User: The target is 3-hydroxybutyryl-CoA dehydrogenase from the Bacteroidota/Chlorobiota group.

Target sequence: MKKIFLTGDENIKEELRLKLKDCEYTDNLKDTNIAVECTNYPRGEKTDIIKQLDAELNPSMPILTSSLCVAVWEQAAVCKNPERLIGIGLYPTISKTKLIELAPSRLTNDETTEKVKKFFSEQKIECSVVPDVPGLVFPRIISMIINEAAQVYAEKTASREDIDTAMKLGTNYPYGPLEWTDKLGVGLI

Starting minibinder: SFLFKFFEKKSIKELRNYFTKFIDYLEQVYHYYGDDEDALKFIRFFLRLMIKILALIYKKRKQ

A model of the two together, with the target as the first chain:
């Protein structure tokens, strides 16, 4: 049984608990097998948390850090053990998605990436490895969809409700694009 | 337009199949070409077209 240390944004931690069902959670860093740092804002607090984890965890233990707003390589630059730091796409509503995006930096070693992929595979969660760039891939696509849906609304093509309902029916998305905006928050871009 | 008339005749299941695959394709374009402004214009154009087609079909069918 993997022991998971979660830190950072409480809403995102709760969404992760909904996705990760066959694991134990710990508050003891010495008992931790994988740490997940869930802070998207503010950057200063995120950096302090990462430095603490890096100092206290075994040097080879994976630290997953949300790279939605800050690239992993920027946080790795202040770590003693940057090769065990790997990005993960964490955002509000992630409990409703089937795919987890992982963003190894150029400093992340292959062993860390493979350990994390194996962990999610054991949870029956599909992973995609994407470039270490803020926004990753899926959040950037959703942001584009939201922007284009707003334009369709502004052109008076259909009501907000009709646009959201049509998109949910015509895709497998859990939310319509206009309602998704409120759930994701302004800082996602 | 031709695309609207083509999709207008499709069931909800068929629409979902077509547009889910199309979104997957656009995600791949972004994954490999996300720094290319022409690729981004391509993605934005077709996302807006997809949203319009779905919204108009739904609006017509709910009446």
């Amino acid at each position: 049984m993997k022991k998971i240390f979660l830190t950072g944004d409480e809403n995102i931690k709760e969404e992760l608990r909904l996705k990760l069902k066959d694991c134990e959670y710990t508050d003891n860093l010495k008992d931790t097998n994988i740490a997940v740092e869930c802070t998207n804002y503010p950057r200063g607090e995120k950096t302090d948390i990462i430095k603490q984890l890096d100092a206290e965890l075994n040097p080879s233990m994976p630290i997953l850090t949300s790279s939605l707003c800050v690239a992993v390589w920027e946080q790795a630059a202040v770590c003693k053990n940057p090769e065990r730091l790997i990005g993960i796409g964490l955002y509000p509503t992630i409990s409703k998605t089937k795919l987890i995006e992982l963003a190894p930096s150029r400093l992340t070693n292959d062993e860390t990436t493979e350990k994390v992929k194996k962990f999610f595979s054991e949870q029956k969660i599909e992973c995609s490895v994407v470039p270490d760039v803020p926004g990753l891939v899926f959040p950037r696509i959703i942001s584009m969809i939201i922007n284009e849906a707003a334009q369709v609304y502004a052109e008076k093509t259909a009501s907000r409700e009709d646009i959201d309902t049509a998109m949910k029916l015509g895709t497998n998305y859990p939310y319509g694009p206009l309602e998704w905006t409120d759930k994701l928050g302004v800082g996602l871009i | 337009s031709f695309l609207f008339k083509f999709f207008e005749k499709k069931s909800i299941k068929e629409l979902r199949n077509y547009f889910t695959k199309f979104i997957d394709y656009l995600e791949q374009v972004y994954h490999y070409y996300g720094d290319d402004e022409d690729a981004l214009k391509f993605i934005r154009f077709f996302l807006r077209l997809m949203i319009k087609i779905l919204a108009l079909i739904y609006k017509k069918r709910k009446q």

Every structure and binding outcome here is predicted, and none is measured.

The binder's loop residue Gly34 has no steady target contact. Could Gly34Pro weaken the interaction?

Expert: Unlikely; it is predicted to strengthen it, and this variant becomes the current lead. Pro34 has no steady contact either, so the gain may come from proline stiffening the loop.

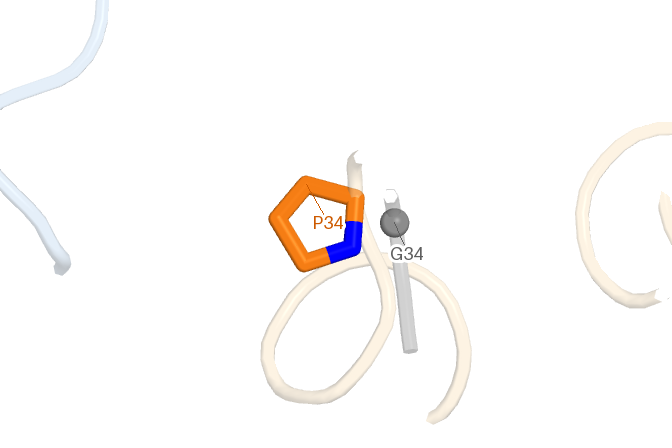
Gly34Pro, with no target residue near enough to draw; close-ups show old side chains in gray, new ones in orange and target residues in blue. Only one of the repeated predictions is pictured each time, with dashes for its possible hydrogen bonds; the description keeps to bonds found in a majority of the models.

User: Glu27, in the binder's second helix, rests against target Ile141. Tell me whether Glu27Gln binds better or worse than the current lead.

Expert: Neither; predicted binding is about equal, so Glu27 stays. Glutamine keeps the Ile141 contact, suggesting that the negative charge is dispensable.

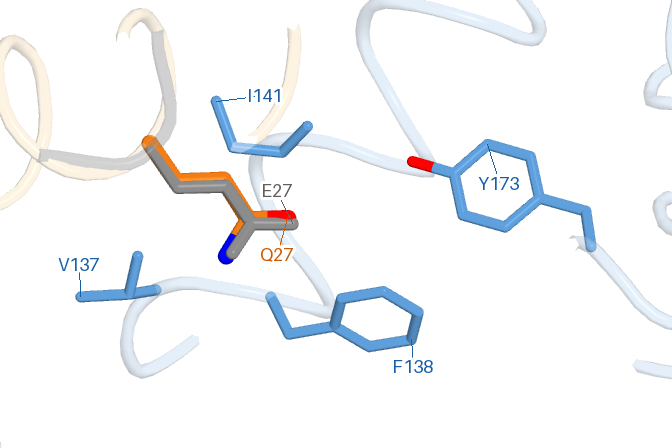
Glu27Gln with target Val137, Phe138, Ile141 and Tyr173.

User: Leu54, in the binder's third helix, lies against target Ala166, Met167 and Gly170. Does Leu54Val hurt binding?

Expert: Yes, predicted binding falls sharply, and Leu54 stays. Valine touches only Ala166, probably because it is too short to cover this nonpolar patch.

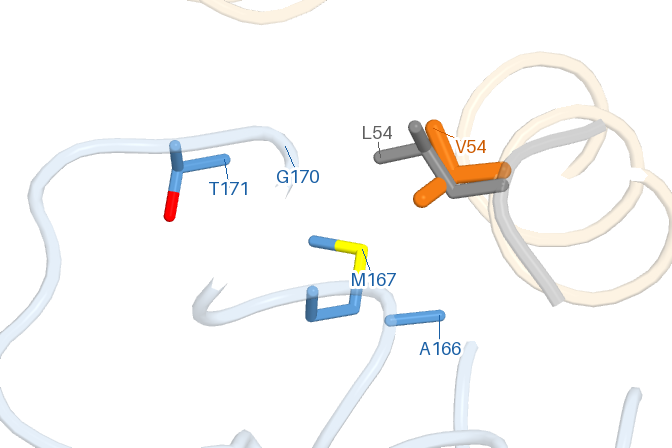
Leu54Val with target Ala166, Met167, Gly170 and Thr171.

User: The binder's Lys52, in the third helix, touches target Val152 and forms a salt bridge with Glu155. Does the Lys52Glu variant bind more tightly?

Expert: No, modelled binding is essentially unchanged, and Lys52 stays. Glutamate loses both contacts and puts a like charge near Glu155, while binder Lys59 loses its hydrogen bond to the target's Thr157 backbone. Neither polar link appears essential.

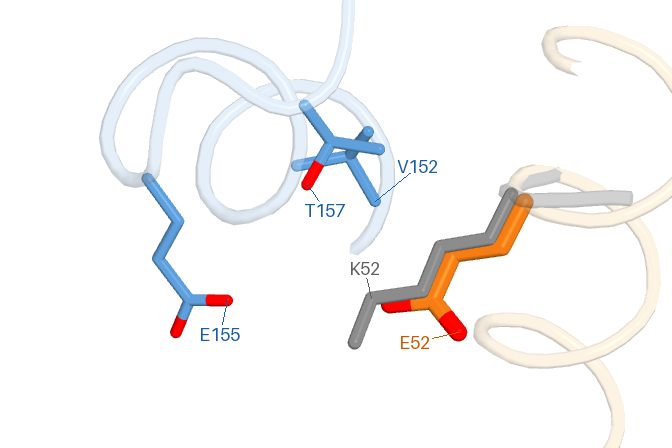
Lys52Glu with target Val152, Glu155 and Thr157.

User: Back at the binder's Glu27, which contacts target Ile141, could Glu27Pro weaken the interaction?

Expert: Yes, the prediction is far weaker, so it is dropped. Proline touches target Val137 and Ile141, but binder His31 loses target Val130 and Val137. Lacking a backbone amide hydrogen, proline probably distorts the helix.

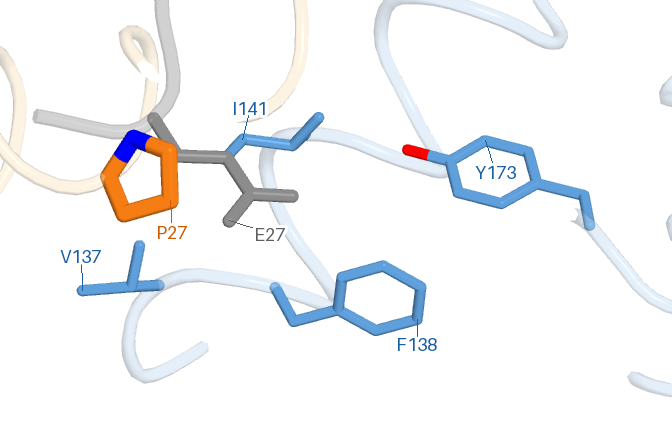
Glu27Pro with target Val137, Phe138, Ile141 and Tyr173.

User: The binder's Tyr58, in the third helix, covers target Asp162, Thr165, Ala166 and Leu169. Is Tyr58His better or worse than the current lead?

Expert: Neither; computed binding is similar, and Tyr58 stays. Histidine keeps all those contacts except Leu169, so a smaller flat ring seems sufficient.

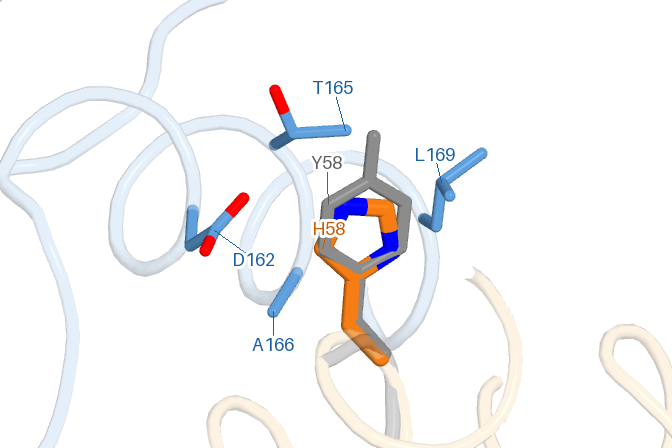
Tyr58His with target Asp162, Thr165, Ala166 and Leu169.

User: His31, in the binder's second helix, meets target Val130, Pro131 and Val137. Does His31Val hurt binding?

Expert: No, predicted binding hardly moves, and His31 stays. Valine retains only Val137, which suggests that the Val130 and Pro131 contacts add little.

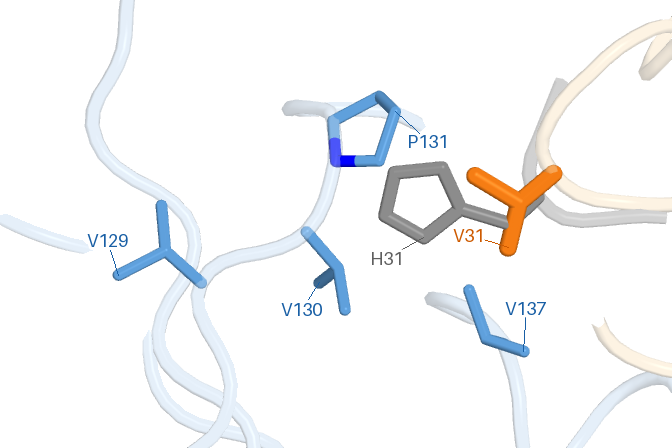
His31Val with target Val129, Val130, Pro131 and Val137.

User: Lys62, near the binder's C-terminus, forms a salt bridge with target Asp162. Does the Lys62Arg variant bind more tightly?

Expert: No; binding is predicted to be weaker, so Lys62 stays. Arginine keeps the salt bridge. Binder Lys59 loses its hydrogen bond, but that happens harmlessly with Lys52Glu, so the contacts leave this result unexplained.

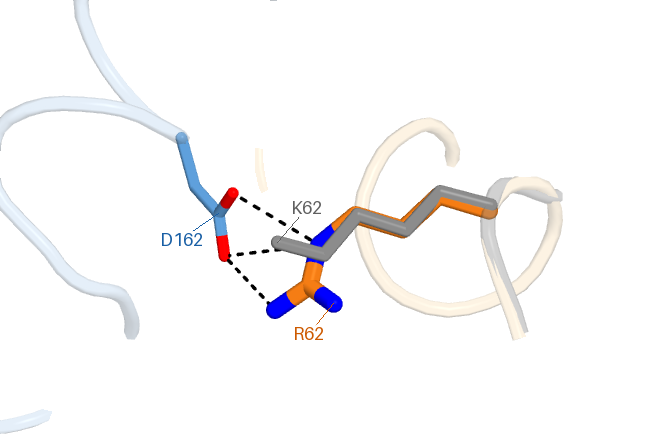
Lys62Arg with target Asp162.

User: Phe19, in the binder's second helix, only grazes target Gly170. Could Phe19Trp weaken the interaction?

Expert: Yes, it is predicted to weaken it greatly, and Phe19 stays. Tryptophan reaches target Ile145, Met167, Thr171 and Tyr173, hydrogen bonding to the last. However, binder Arg16, Ile23 and Met50 lose target Leu169, Tyr173 and Met167, respectively. Despite the added contacts, the larger ring probably crowds its neighbours out of place.

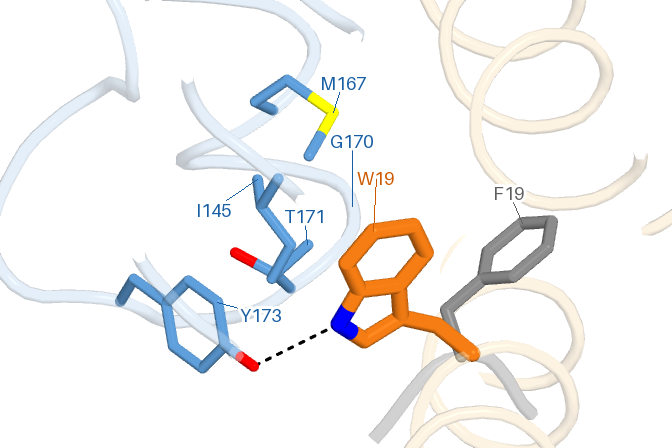
Phe19Trp with target Ile145, Met167, Gly170, Thr171 and Tyr173.

User: Ile43, in the binder's third helix, lightly brushes target Ile141 and Met144. Tell me whether Ile43Ala binds better or worse.

Expert: Much worse in the prediction, so Ile43 stays. Alanine just skims Met144, and contacts shift at binder Phe19, Ile23, His31 and Met50. Isoleucine's bulk may brace the binder's helices, which would explain why a residue with so little target contact matters.

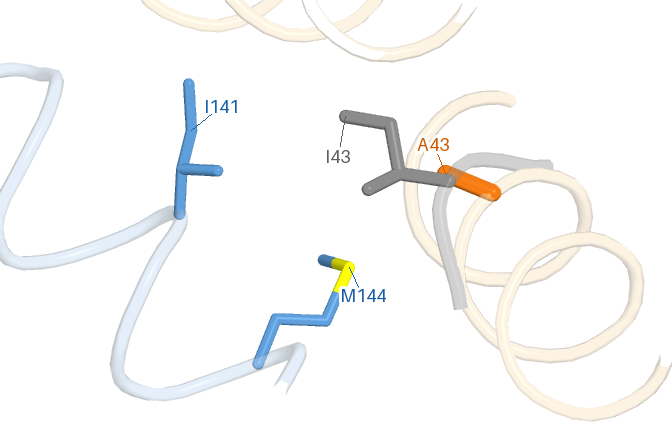
Ile43Ala with target Ile141 and Met144.

User: Returning to the binder's Tyr58, over target Asp162, Thr165, Ala166 and Leu169, does Tyr58Ile hurt binding?

Expert: Yes, it lowers predicted binding and is dropped. Of those contacts, isoleucine keeps only Ala166. Since histidine is tolerated, a flat ring likely covers this stretch of target helix better than a branched side chain.

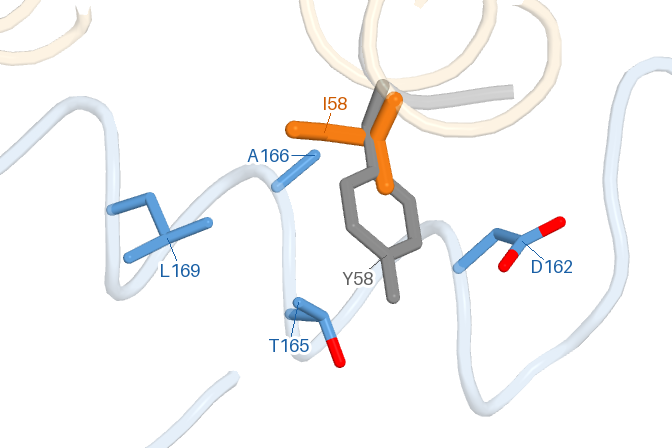
Tyr58Ile with target Asp162, Thr165, Ala166 and Leu169.

User: The binder's Glu27 sits against target Ile141. Does the Glu27His variant bind more tightly than the current lead?

Expert: No; modelled binding is weaker, and Glu27 stays. Histidine keeps Ile141 and adds target Phe138, but binder His31 loses target Pro131 and Val137. Together with glutamine and proline, this suggests that the position suits a flexible, helix-friendly side chain.

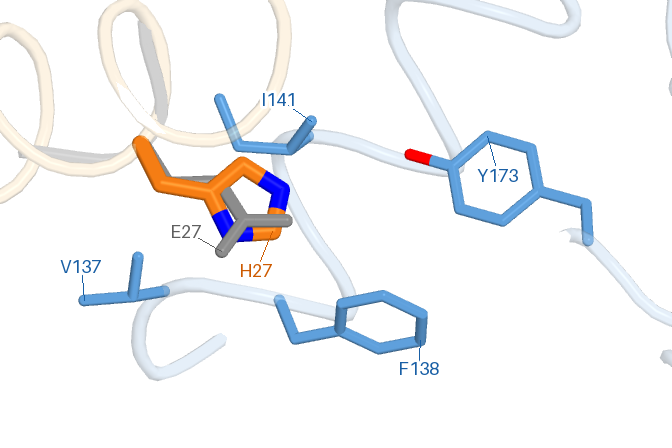
Glu27His with target Val137, Phe138, Ile141 and Tyr173.

User: Ile51, in the binder's third helix, nestles among target Glu148, Ala149, Val152 and Met167. Could Ile51Val weaken the interaction?

Expert: Unlikely; it is predicted to strengthen it, and Val51 joins Pro34 in the current lead. Valine gives up Glu148 but keeps the nonpolar partners. Being one carbon smaller, it may fit this hollow more comfortably.

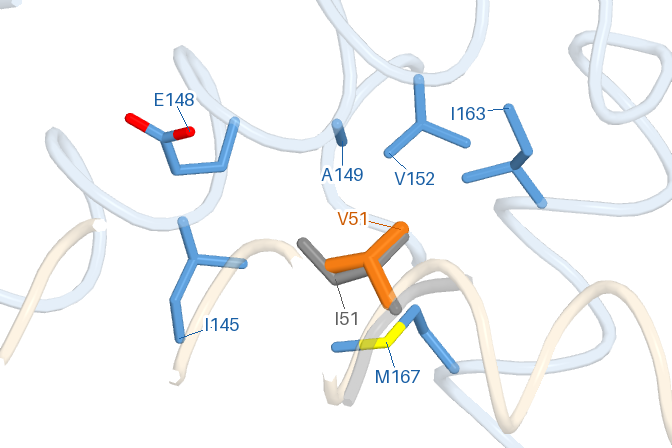
Ile51Val with target Ile145, Glu148, Ala149, Val152, Ile163 and Met167.

User: Arg16, in the binder's second helix, lies along target Leu169, Gly170 and Thr171, hydrogen bonding to the backbone of Leu169 and Thr171. Is Arg16Gln better or worse?

Expert: Neither; predicted binding is about level, and Arg16 stays. Glutamine keeps the Leu169 hydrogen bond and touches target Gly170 and Asn172, so a neutral hydrogen-bond donor seems adequate.

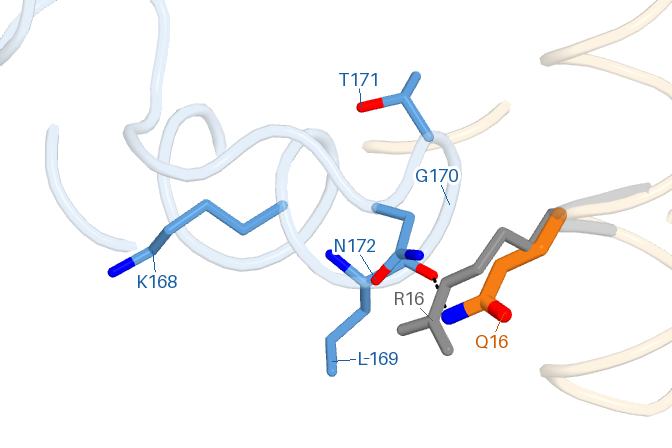
Arg16Gln with target Lys168, Leu169, Gly170, Thr171 and Asn172.

User: Tyr30, in the binder's second helix, contacts target Val137, Arg140, Ile141 and Met144, with a hydrogen bond to Arg140. Does Tyr30Leu hurt binding?

Expert: No, it is predicted to help, and Leu30 enters the current lead. Leucine loses Met144 and the hydrogen bond but keeps the other contacts. Binder Pro34 now touches target Val133 and hydrogen bonds through its backbone to Arg140, while binder Ile43 settles against Met144. The smaller side chain probably lets these neighbours approach.

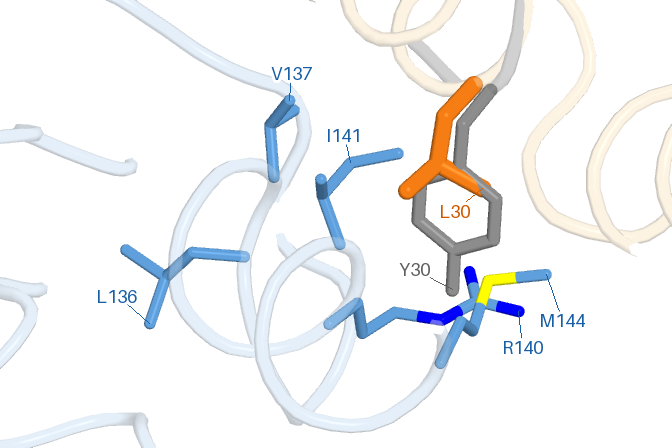
Tyr30Leu with target Leu136, Val137, Arg140, Ile141 and Met144.

User: Leu15, in the binder's second helix, makes only glancing contact with target Gly170. Does the Leu15Lys variant bind more tightly?

Expert: No, computed binding is essentially unchanged, and Leu15 stays. Lysine's contact with Gly170 is just as faint, so this position is probably peripheral enough to accept a charge.

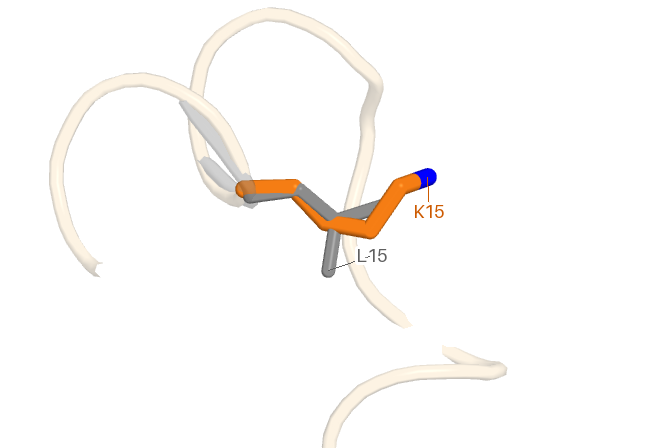
Leu15Lys, with no target residue near enough to draw.

User: Which design is best overall?

Expert: The one carrying Tyr30Leu + Gly34Pro + Ile51Val. It has a confidently modelled interface and is predicted to bind far better than the starting design.

Final sequence: SFLFKFFEKKSIKELRNYFTKFIDYLEQVLHYYPDDEDALKFIRFFLRLMVKILALIYKKRKQ

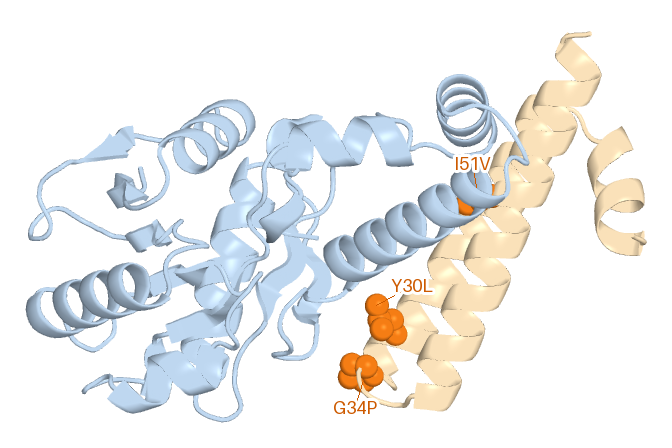
The final complex, with the target in pale blue, the binder in pale orange and side chains that differ from the start as orange spheres.

User: What does this target want from a binder?

Expert: The predictions favor well-fitted nonpolar side chains on the binder's second and third helices: leucine at 30 against target Val137, Arg140 and Ile141, valine at 51 against Ala149, Val152 and Met167, and leucine at 54 over Ala166, Met167 and Gly170. Binder Ile23 and Leu47 also contact the target, though no variant tests them.

Around these, the models prefer binder proline at 34, phenylalanine at 19, isoleucine at 43, a flat ring at 58, glutamate or glutamine at 27, and lysine at 62 beside target Asp162. Binder positions 15, 16, 31 and 52 each tolerate the replacement tried.

The predictions argue against shrinking binder Ile43 or Leu54, enlarging Phe19, and placing proline or histidine at 27, isoleucine at 58 or arginine at 62. Overall, they favor a good fit over extra contacts.